# Mutating a nanobody against the Doc toxin

A histidine on a loop of Doc, the Death on curing toxin from Pseudomonadota, marked the site for this nanobody (VHH), which surrounded it with aromatic rings and a proline. All structures and binding outcomes here were computed, not measured.

Target sequence: MTAHWTLKARHRLQQLYDHIAKDQPENAQRFVDRLTRRADALAAHPLVGQMVEQYQREDIREVYEGHYRMIYRVLSDHIDILTVRHGARLLPERLRNL

Starting nanobody: EVQLVESGGGLVQPGGSLRLSCAASGGPISRYNIGWFRQAPGKEREFVAAINPSGTITAYADSVKGRFTISADNSKNTAYLQMNSLKPEDTAVYYCAKYDSGGTPDWGQGTLVTVSS

Structure prediction before any mutation:
Amino acid sequence: MTAHWTLKARHRLQQLYDHIAKDQPENAQRFVDRLTRRADALAAHPLVGQMVEQYQREDIREVYEGHYRMIYRVLSDHIDILTVRHGARLLPERLRNL
Amino acid sequence: EVQLVESGGGLVQPGGSLRLSCAASGGPISRYNIGWFRQAPGKEREFVAAINPSGTITAYADSVKGRFTISADNSKNTAYLQMNSLKPEDTAVYYCAKYDSGGTPDWGQGTLVTVSS
Repeated sequence: MTAHWTLKARHRLQQLYDHIAKDQPENAQRFVDRLTRRADALAAHPLVGQMVEQYQREDIREVYEGHYRMIYRVLSDHIDILTVRHGARLLPERLRNL
Repeated sequence: EVQLVESGGGLVQPGGSLRLSCAASGGPISRYNIGWFRQAPGKEREFVAAINPSGTITAYADSVKGRFTISADNSKNTAYLQMNSLKPEDTAVYYCAKYDSGGTPDWGQGTLVTVSS
């Protein structure tokens, strides 16, 4: 079972990388590696995250990596990483705007 | 506290079928996400299949999709892994696990499946 990053999730990851890399490119790479390793670990335990209560869908789940919220969808043969965002940010009301 | 016991392993020819059982005691299995994992000699334990408490979400490893089916019967307090079209590479000790809200898997003792070539 594998983790797939959606286009939006990859864009968000790139934005986080670019922000850190302005001053500290090695720290930016370590941060991305940490999130990527967490996503791969989720594929080994796809139901480990809790349902995102706001969306009330059992296939939409979350884990935290540090202060960042990784929100993912469970499919039959893979997971999709939908977004990575700071845990203090409010989620959009509708799942499609995530 | 809930304990899990796997059973149903054995020796089977390639192309054969087995059904593994994961019986829960000390509480309802329906409170947990349940996963099946396997470990071949000299390899790391790998994900096989998972099912949520309501049975509405299932997930499978690519290597078993279409051949294996996870299910649960809450009246018998048992989860199952139906394994069809077995191959020699399916030879492993199979474990079931439960997850609580903290996400730490709690393992059963395992059951050996041997698929002879």

Numbering is sequential along each chain and follows no antibody scheme. Target residues are labelled Doc, and all others belong to the nanobody.

At the start, Phe37, Tyr99, Pro105 and Trp107 gathered around that histidine, Doc His45, while Asn33 and Ala50 met Doc Leu47. The second binding loop, CDR2, faced the acidic Doc Glu58 and Asp59, and the framework reached Doc Ser76 and Asp77. Each mutant was made from the parent sequence, meaning the best design up to that point, and compared with it. Mutations were carried forward only when the prediction improved.

## 1. Asn33→Gly and Pro105→Glu

Asn33 in CDR1 lay against Doc Leu47 and hydrogen-bonded to its backbone, while Pro105 in CDR3 rested on Doc His45. The call for this pair was that predicted binding went down. No reliable pose emerged, but losing side-chain contact at either position could account for the result.

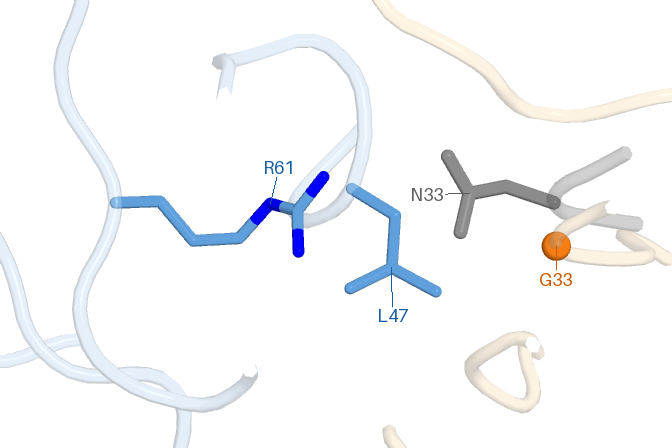
Asn33→Gly beside Doc Leu47 and Arg61, with the old side chain in gray, the new residue in orange and the target in blue. Only one of the repeated predictions is pictured each time, with dashes for its possible hydrogen bonds; the description keeps to bonds found in a majority of the models.

## 2. Ala50→Val and Gly103→Tyr

Ala50 in CDR2 sat against Doc Leu47, and Gly103 in CDR3 only grazed Doc Val48. The computed verdict was an impaired binder. It could not be placed with confidence. Both mutations added bulk, which may have crowded the interface or reshaped a loop.

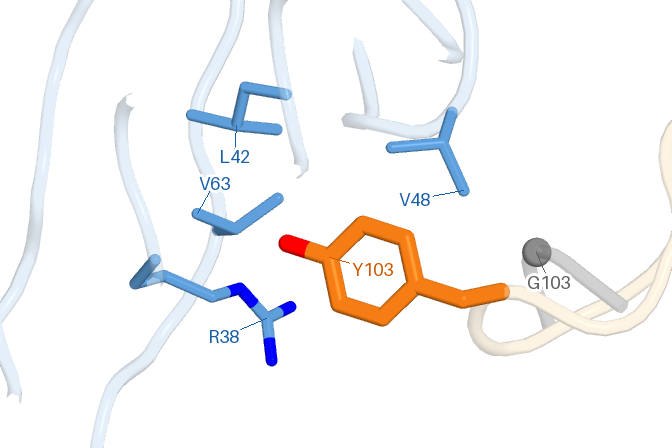
Gly103→Tyr laid onto the parent's pose, near Doc Arg38, Leu42, Val48 and Val63.

## 3. Asn52→Ser and Ser54→Lys

Both CDR2 residues hydrogen-bonded to Doc Glu58. After these mutations, the nanobody was predicted to bind tighter, and it became the parent sequence.

Ser52 kept a hydrogen bond to the glutamate, Lys54 made one through its backbone, and both now pressed against it. Thr56 gained a backbone hydrogen bond to Doc Glu58 and Asn33 bonded to Doc Arg61, although Ala59 eased away from Doc Met1. The smaller serine may have let the loop close around the glutamate. Lysine's positive charge could also suit this acidic patch, but no salt bridge appeared, and neither mutation was tested alone.

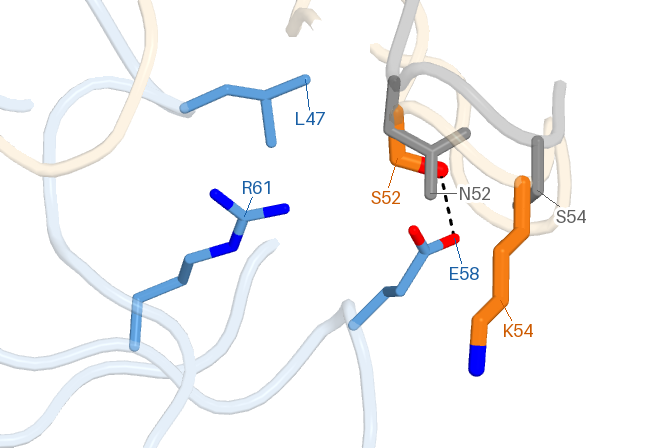
Asn52→Ser and Ser54→Lys with Doc Leu47, Glu58 and Arg61.

## 4. Pro53→Lys and Ile57→Arg

In CDR2, Pro53 brushed Doc Glu58 and Arg61, while Ile57 nestled against Doc Glu58, Asp59 and Val74. With these mutations in place, the target was predicted to be engaged far worse than by the parent sequence. There was no trustworthy pose. Despite the nearby acids, arginine may have fitted poorly where a compact hydrophobic group had been, and removing proline may have loosened the turn.

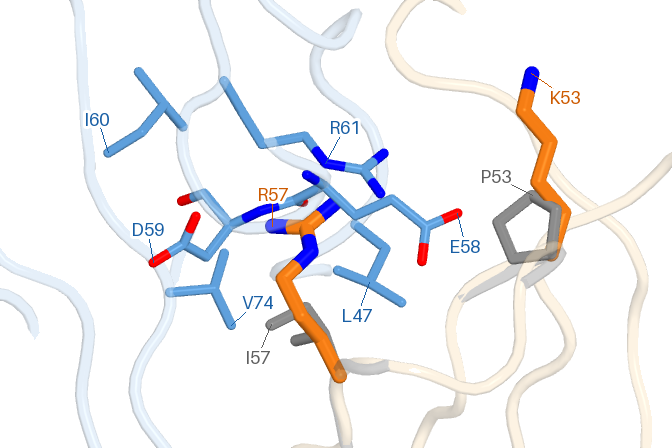
Pro53→Lys and Ile57→Arg laid onto the parent's pose, near Doc Glu58, Asp59, Arg61 and Val74.

## 5. Gly103→Met

This mutant was built from the parent sequence by replacing a glycine that scarcely reached Doc Val48. It was predicted to be much the weaker binder, and its placement was uncertain. So faint a contact did not explain the loss. Glycine can adopt backbone angles that other residues resist, and CDR3 may have needed that freedom.

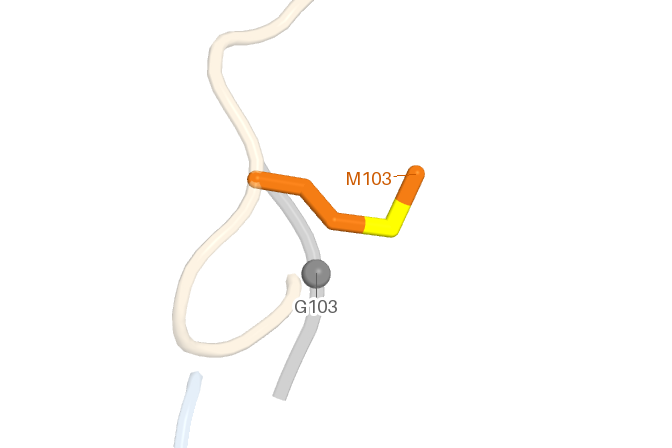
Gly103→Met, with no target residue close enough to be drawn.

## 6. Tyr99→Phe and Gly102→Asp

In this parent's CDR3, Tyr99 leaned on Doc Leu47 and Val48, and Gly102 shared a backbone-to-backbone hydrogen bond with Doc Val48. The call here was a fall in predicted binding.

Phe99 held on to Doc Val48 alone, and Asp102 made no lasting contact. New contacts appeared elsewhere, including a bond from the Asp100 backbone to Doc Gln50, but Tyr60 lost its backbone bond to Doc Ser76. Such distant changes suggested that the whole nanobody had shifted a little.

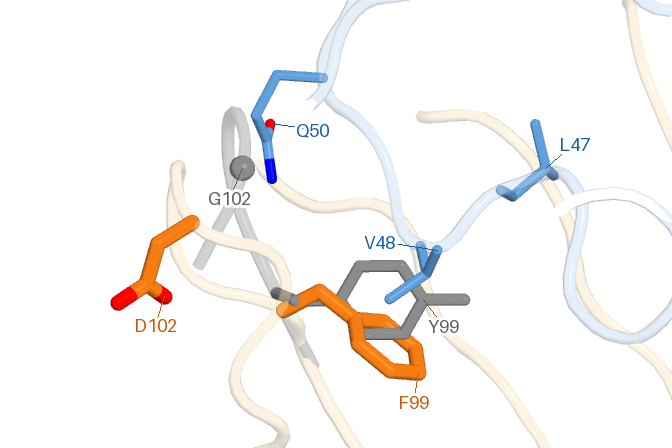
Tyr99→Phe and Gly102→Asp near Doc Leu47, Val48 and Gln50, with the parent laid onto the new pose.

## 7. Thr56→Tyr

Thr56 in CDR2 hydrogen-bonded to Doc Glu58 through both backbone and side chain. The modelled verdict on this mutant was impaired binding. Tyr56 only skimmed the glutamate. Both residues carry a hydroxyl, but tyrosine holds it much farther from the backbone, probably too far to replace threonine's bond.

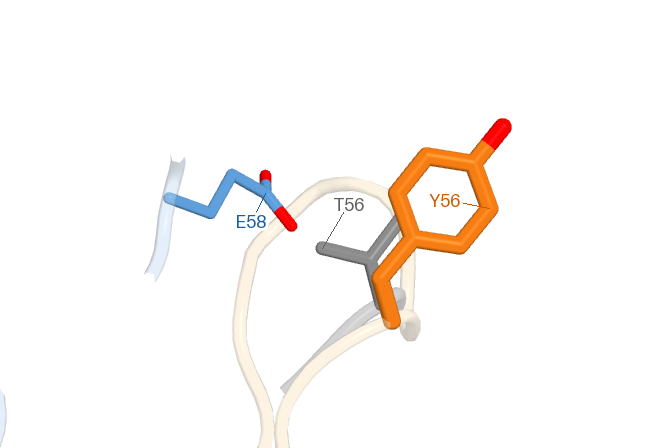
Thr56→Tyr beside Doc Glu58.

## 8. Ser52→Tyr and Pro53→Arg

Ser52 touched and hydrogen-bonded to Doc Glu58, while Pro53 lay at the fringe of Doc Glu58 and Arg61. After these mutations, the nanobody was expected to bind far more loosely. No dependable pose was found. A large ring may not have fitted in serine's place, and Arg53 could have altered the turn or been repelled by Doc Arg61.

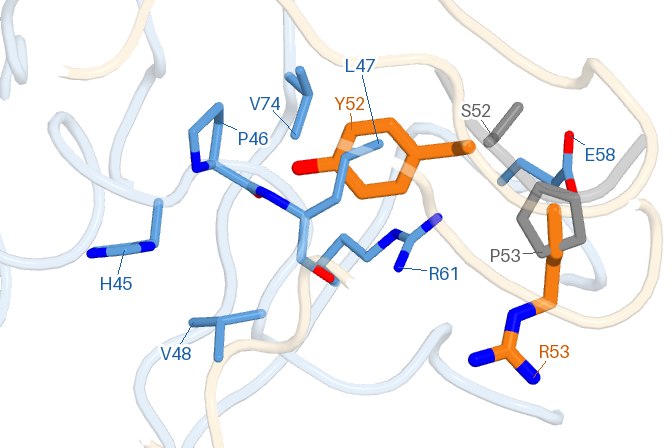
Ser52→Tyr and Pro53→Arg laid onto the parent's pose, near Doc Leu47, Glu58 and Arg61.

## 9. Thr58→Gln

Thr58 in CDR2 made only glancing contact with Doc Leu75 and Ser76. With glutamine in place, modelled engagement of the target was worse than for the parent sequence. The nanobody took a different pose, in which the Gln58 backbone bonded to Doc Arg61. That bond apparently did not compensate for leaving the earlier arrangement.

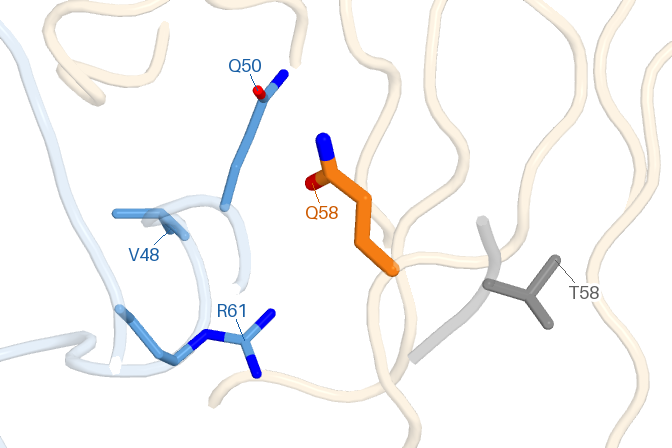
Thr58→Gln near Doc Val48, Gln50 and Arg61, with the parent laid onto the new pose.

## 10. Ile51→Val and Ile57→Lys

Ile51 in CDR2 hardly met Doc Leu47, whereas Ile57 rested against Doc Glu58, Asp59 and Val74. Built from the parent sequence, this mutant was by far the weaker binder in the prediction. Its pose was unresolved. As with arginine, a long, charged residue at position 57 was a plausible cause, though again it was not the only mutation.

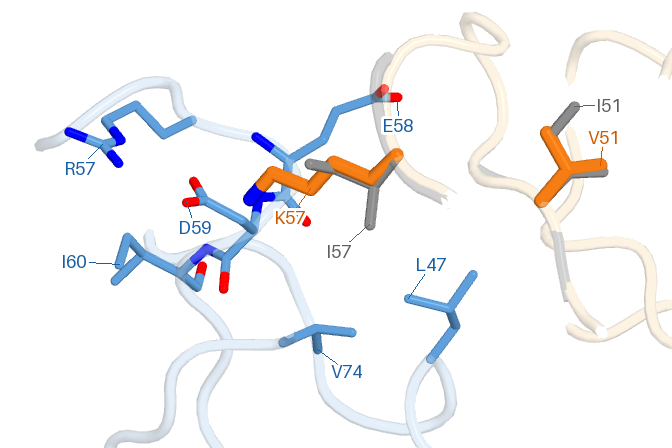
Ile51→Val and Ile57→Lys laid onto the parent's pose, near Doc Leu47, Glu58, Asp59 and Val74.

## 11. Ser52→Met and Gly102→Arg

Ser52 hydrogen-bonded to Doc Glu58, and Gly102 paired with the backbone of Doc Val48. The call for these mutations was that predicted binding dropped sharply. New contacts could not be assigned reliably. Methionine lacks serine's hydroxyl and may have been too large, while arginine could have distorted the glycine-rich CDR3.

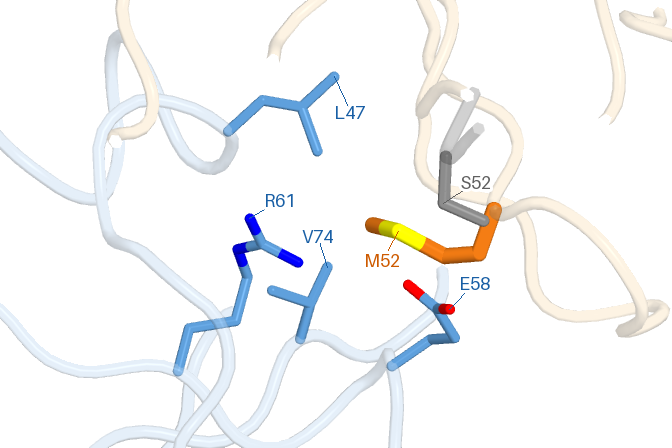
Ser52→Met with Doc Leu47, Glu58, Arg61 and Val74.

## 12. Thr58→Gln and Ala59→Met

Both CDR2 residues lightly touched Doc Leu75 and Ser76, and Ala59 also bordered Doc Met1, Pro46 and Val74. The computed verdict was a severely impaired binder, without a convincing pose. Gln58 alone had cost less on the same parent, so methionine probably added to the damage, perhaps by overfilling the space around alanine.

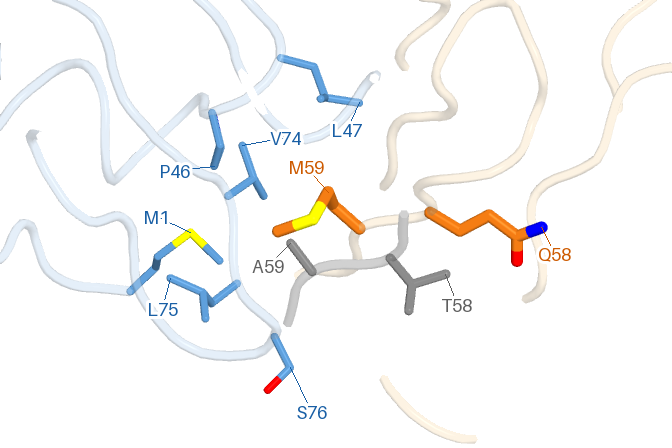
Thr58→Gln and Ala59→Met among Doc Met1, Pro46, Val74, Leu75 and Ser76.

## 13. Asn33→Ser and Thr56→Tyr

Asn33 lay on Doc Leu47, bonding to its backbone and to Doc Arg61, while Thr56 bonded to Doc Glu58. After these mutations, much looser binding was predicted, and no clear pose remained. The loss exceeded that from Tyr56 alone, suggesting that the short, polar serine was a poor partner for Doc Leu47.

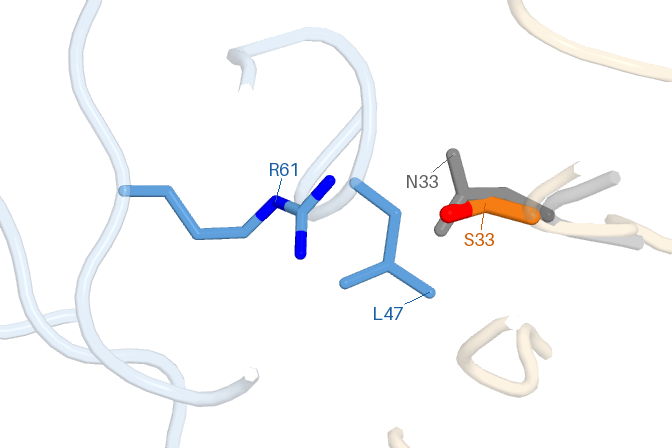
Asn33→Ser beside Doc Leu47 and Arg61.

## 14. Tyr99→Phe and Ser101→Asn

Tyr99 contacted Doc Leu47 and Val48, and Ser101 in CDR3 sat against Doc Gln50. With this pair in place, the target was engaged less well in the model than by the parent sequence.

Asn101 stayed against Doc Gln50, but Phe99 merely brushed Doc Leu47. Asn33 lost its bond to that leucine's backbone and Phe47 came away from Doc Met1 and Ala44, although Ala59 gained contact with Doc Pro46 and Asp62 with Doc Met1. Both Phe99 mutants fared worse, hinting that the tyrosine hydroxyl helped seat the ring, but neither isolated it.

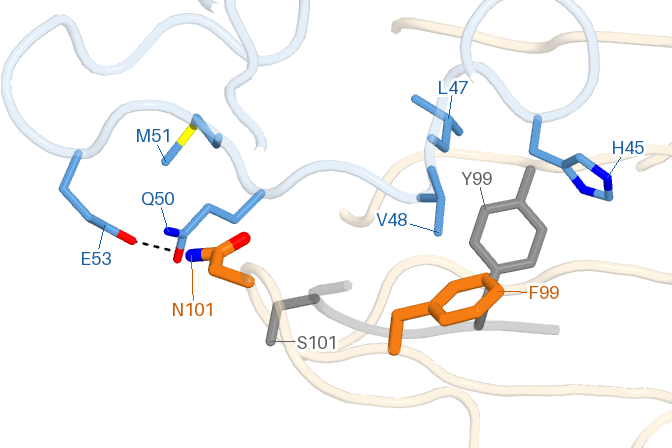
Tyr99→Phe and Ser101→Asn with Doc His45, Leu47, Val48 and Gln50.

## 15. Ile57→Val

This mutation shortened the side chain lying against Doc Glu58, Asp59 and Val74 by one carbon. Compared with the parent sequence, the mutant was the stronger predicted binder, and Val57 was carried forward.

Valine kept the same partners. Elsewhere, Tyr99 regained the hydrogen bond to Doc His45 that it had made in the starting design, while Asn33 and Gly102 lost their bonds to the backbones of Doc Leu47 and Val48, respectively. A smaller hydrophobic group may have let the nanobody settle more comfortably, though the local contacts did not explain the gain.

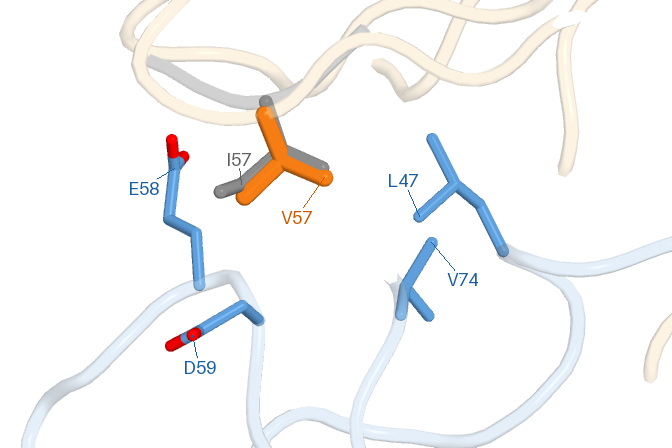
Ile57→Val with Doc Leu47, Glu58, Asp59 and Val74.

## 16. Thr56→Tyr and Gly103→Ser

Thr56 still held Doc Glu58 through backbone and side chain, and Gly103 grazed Doc Val48. The call was a steep fall in predicted binding. Tyr56 kept only the backbone bond, and Ser103 found no stable partner. Hydrogen bonds from Tyr99 to Doc His45 and from Ser101 to Doc Gln50 also disappeared, suggesting that CDR3 had been disturbed along with CDR2.

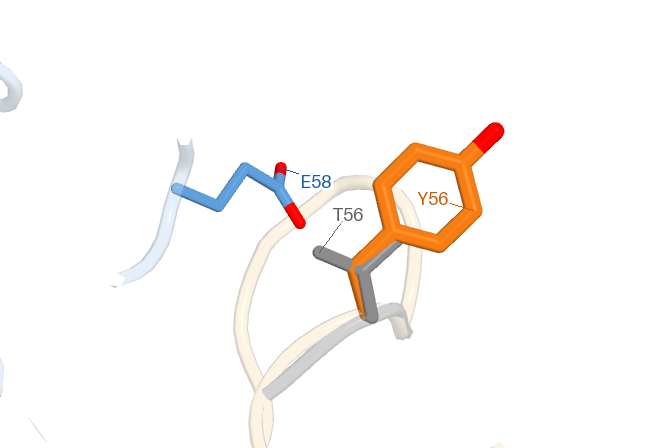
Thr56→Tyr next to Doc Glu58.

## 17. Asn33→Pro and Ser101→Arg

Asn33 rested on Doc Leu47 and hydrogen-bonded to Doc Arg61, while Ser101 bonded to Doc Gln50. The computed verdict was an improved binder, and both mutations entered the parent sequence.

Pro33 stayed against Doc Leu47, Arg101 only just reached Doc Gln50, and Ala59 returned to Doc Met1. The prediction thus improved even though both positions gave up hydrogen bonds. Proline may have stiffened CDR1 while offering the leucine a nonpolar surface, but its effect could not be separated from arginine's.

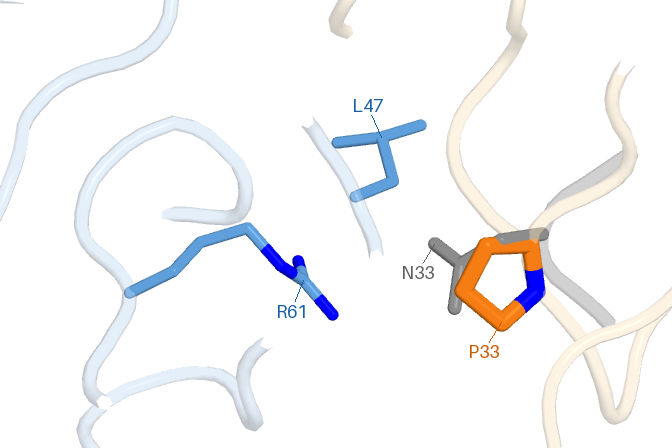
Asn33→Pro beside Doc Leu47 and Arg61.

## 18. Pro33→Phe and Gly103→Asn

Pro33 sat against Doc Leu47, and Gly103 remained at the edge of Doc Val48. After these mutations, the nanobody was expected to bind far more loosely, and its position on Doc was uncertain. Phenylalanine may have been too bulky, although replacing Gly103 had caused a large loss by itself in mutant 5.

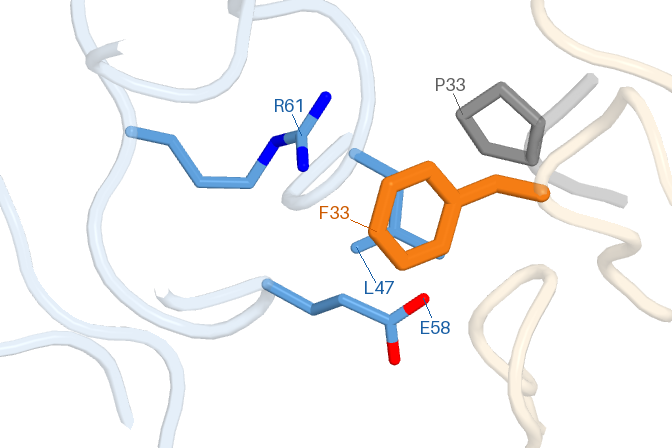
Pro33→Phe with Doc Leu47, Glu58 and Arg61.

## 19. Thr56→Tyr and Gly103→Val

Thr56 bonded to Doc Glu58 as before, and Gly103 had only slight contact with Doc Val48. With these mutations in place, the target was predicted to be engaged worse than by the parent sequence. Tyr56 lay against the glutamate and kept the backbone bond, Val103 had no consistent contact, and Tyr99 gained contact with Doc Leu47. The extra packing apparently did not make up for losing threonine's side-chain bond and glycine's flexibility.

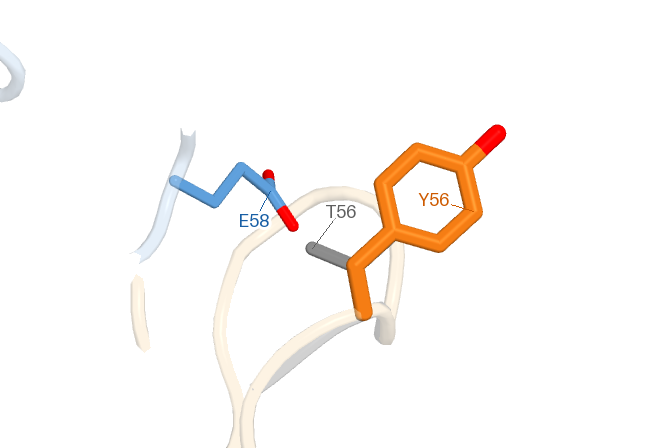
Thr56→Tyr alongside Doc Glu58.

## The resulting design and what Doc asks of a binder

Mutant 17 was the best design overall, carrying Asn33→Pro, Asn52→Ser, Ser54→Lys, Ile57→Val and Ser101→Arg. Its predicted binding was far better than that of the starting nanobody, and its interface was modelled with confidence.

Final sequence: EVQLVESGGGLVQPGGSLRLSCAASGGPISRYPIGWFRQAPGKEREFVAAISPKGTVTAYADSVKGRFTISADNSKNTAYLQMNSLKPEDTAVYYCAKYDRGGTPDWGQGTLVTVSS

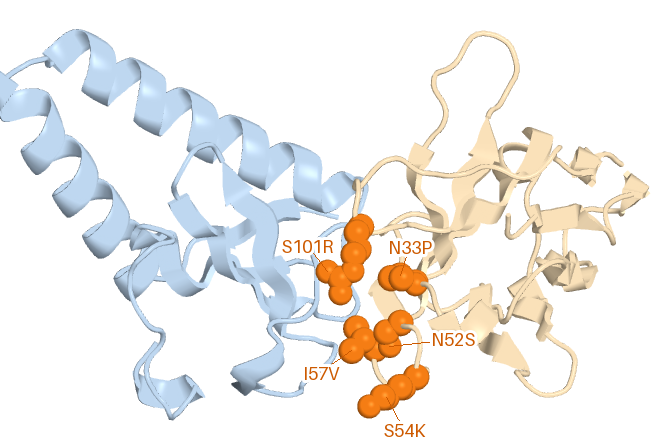
The whole final complex, with Doc in pale blue, the nanobody in pale orange and the side chains that differ from the start as orange spheres.

The predictions favored a CDR2 that cradled Doc Glu58, using small hydroxyl side chains at positions 52 and 56 and the backbones of Lys54 and Thr56. Next to these, position 57 did best with a compact hydrophobic residue against Doc Val74, and valine there was the only gain traced to a single mutation.

Doc Leu47 was best met by the small nonpolar Pro33 and Ala50. Aromatic residues covered the neighboring surface, with Phe37 on Doc His45, Phe47 on Doc Met1, Ala44 and Pro46, and Tyr99 bonding to Doc His45 while resting on Doc Val48. The framework also supplied a backbone bond from Tyr60 to Doc Ser76 and a salt bridge from Lys65 to Doc Asp77, though no framework position was varied.

The predictions went against tyrosine at 56, glutamine at 58 and every mutant that replaced Gly103. With less certainty, because the mutations came in pairs, they also disfavored bulky residues at 33, 52 and 59, long positive side chains at 53 and 57, phenylalanine at 99 and the loss of Gly102. Overall, they favored small, close-fitting side chains around Doc Leu47 and Glu58, with the CDR3 glycines left in place.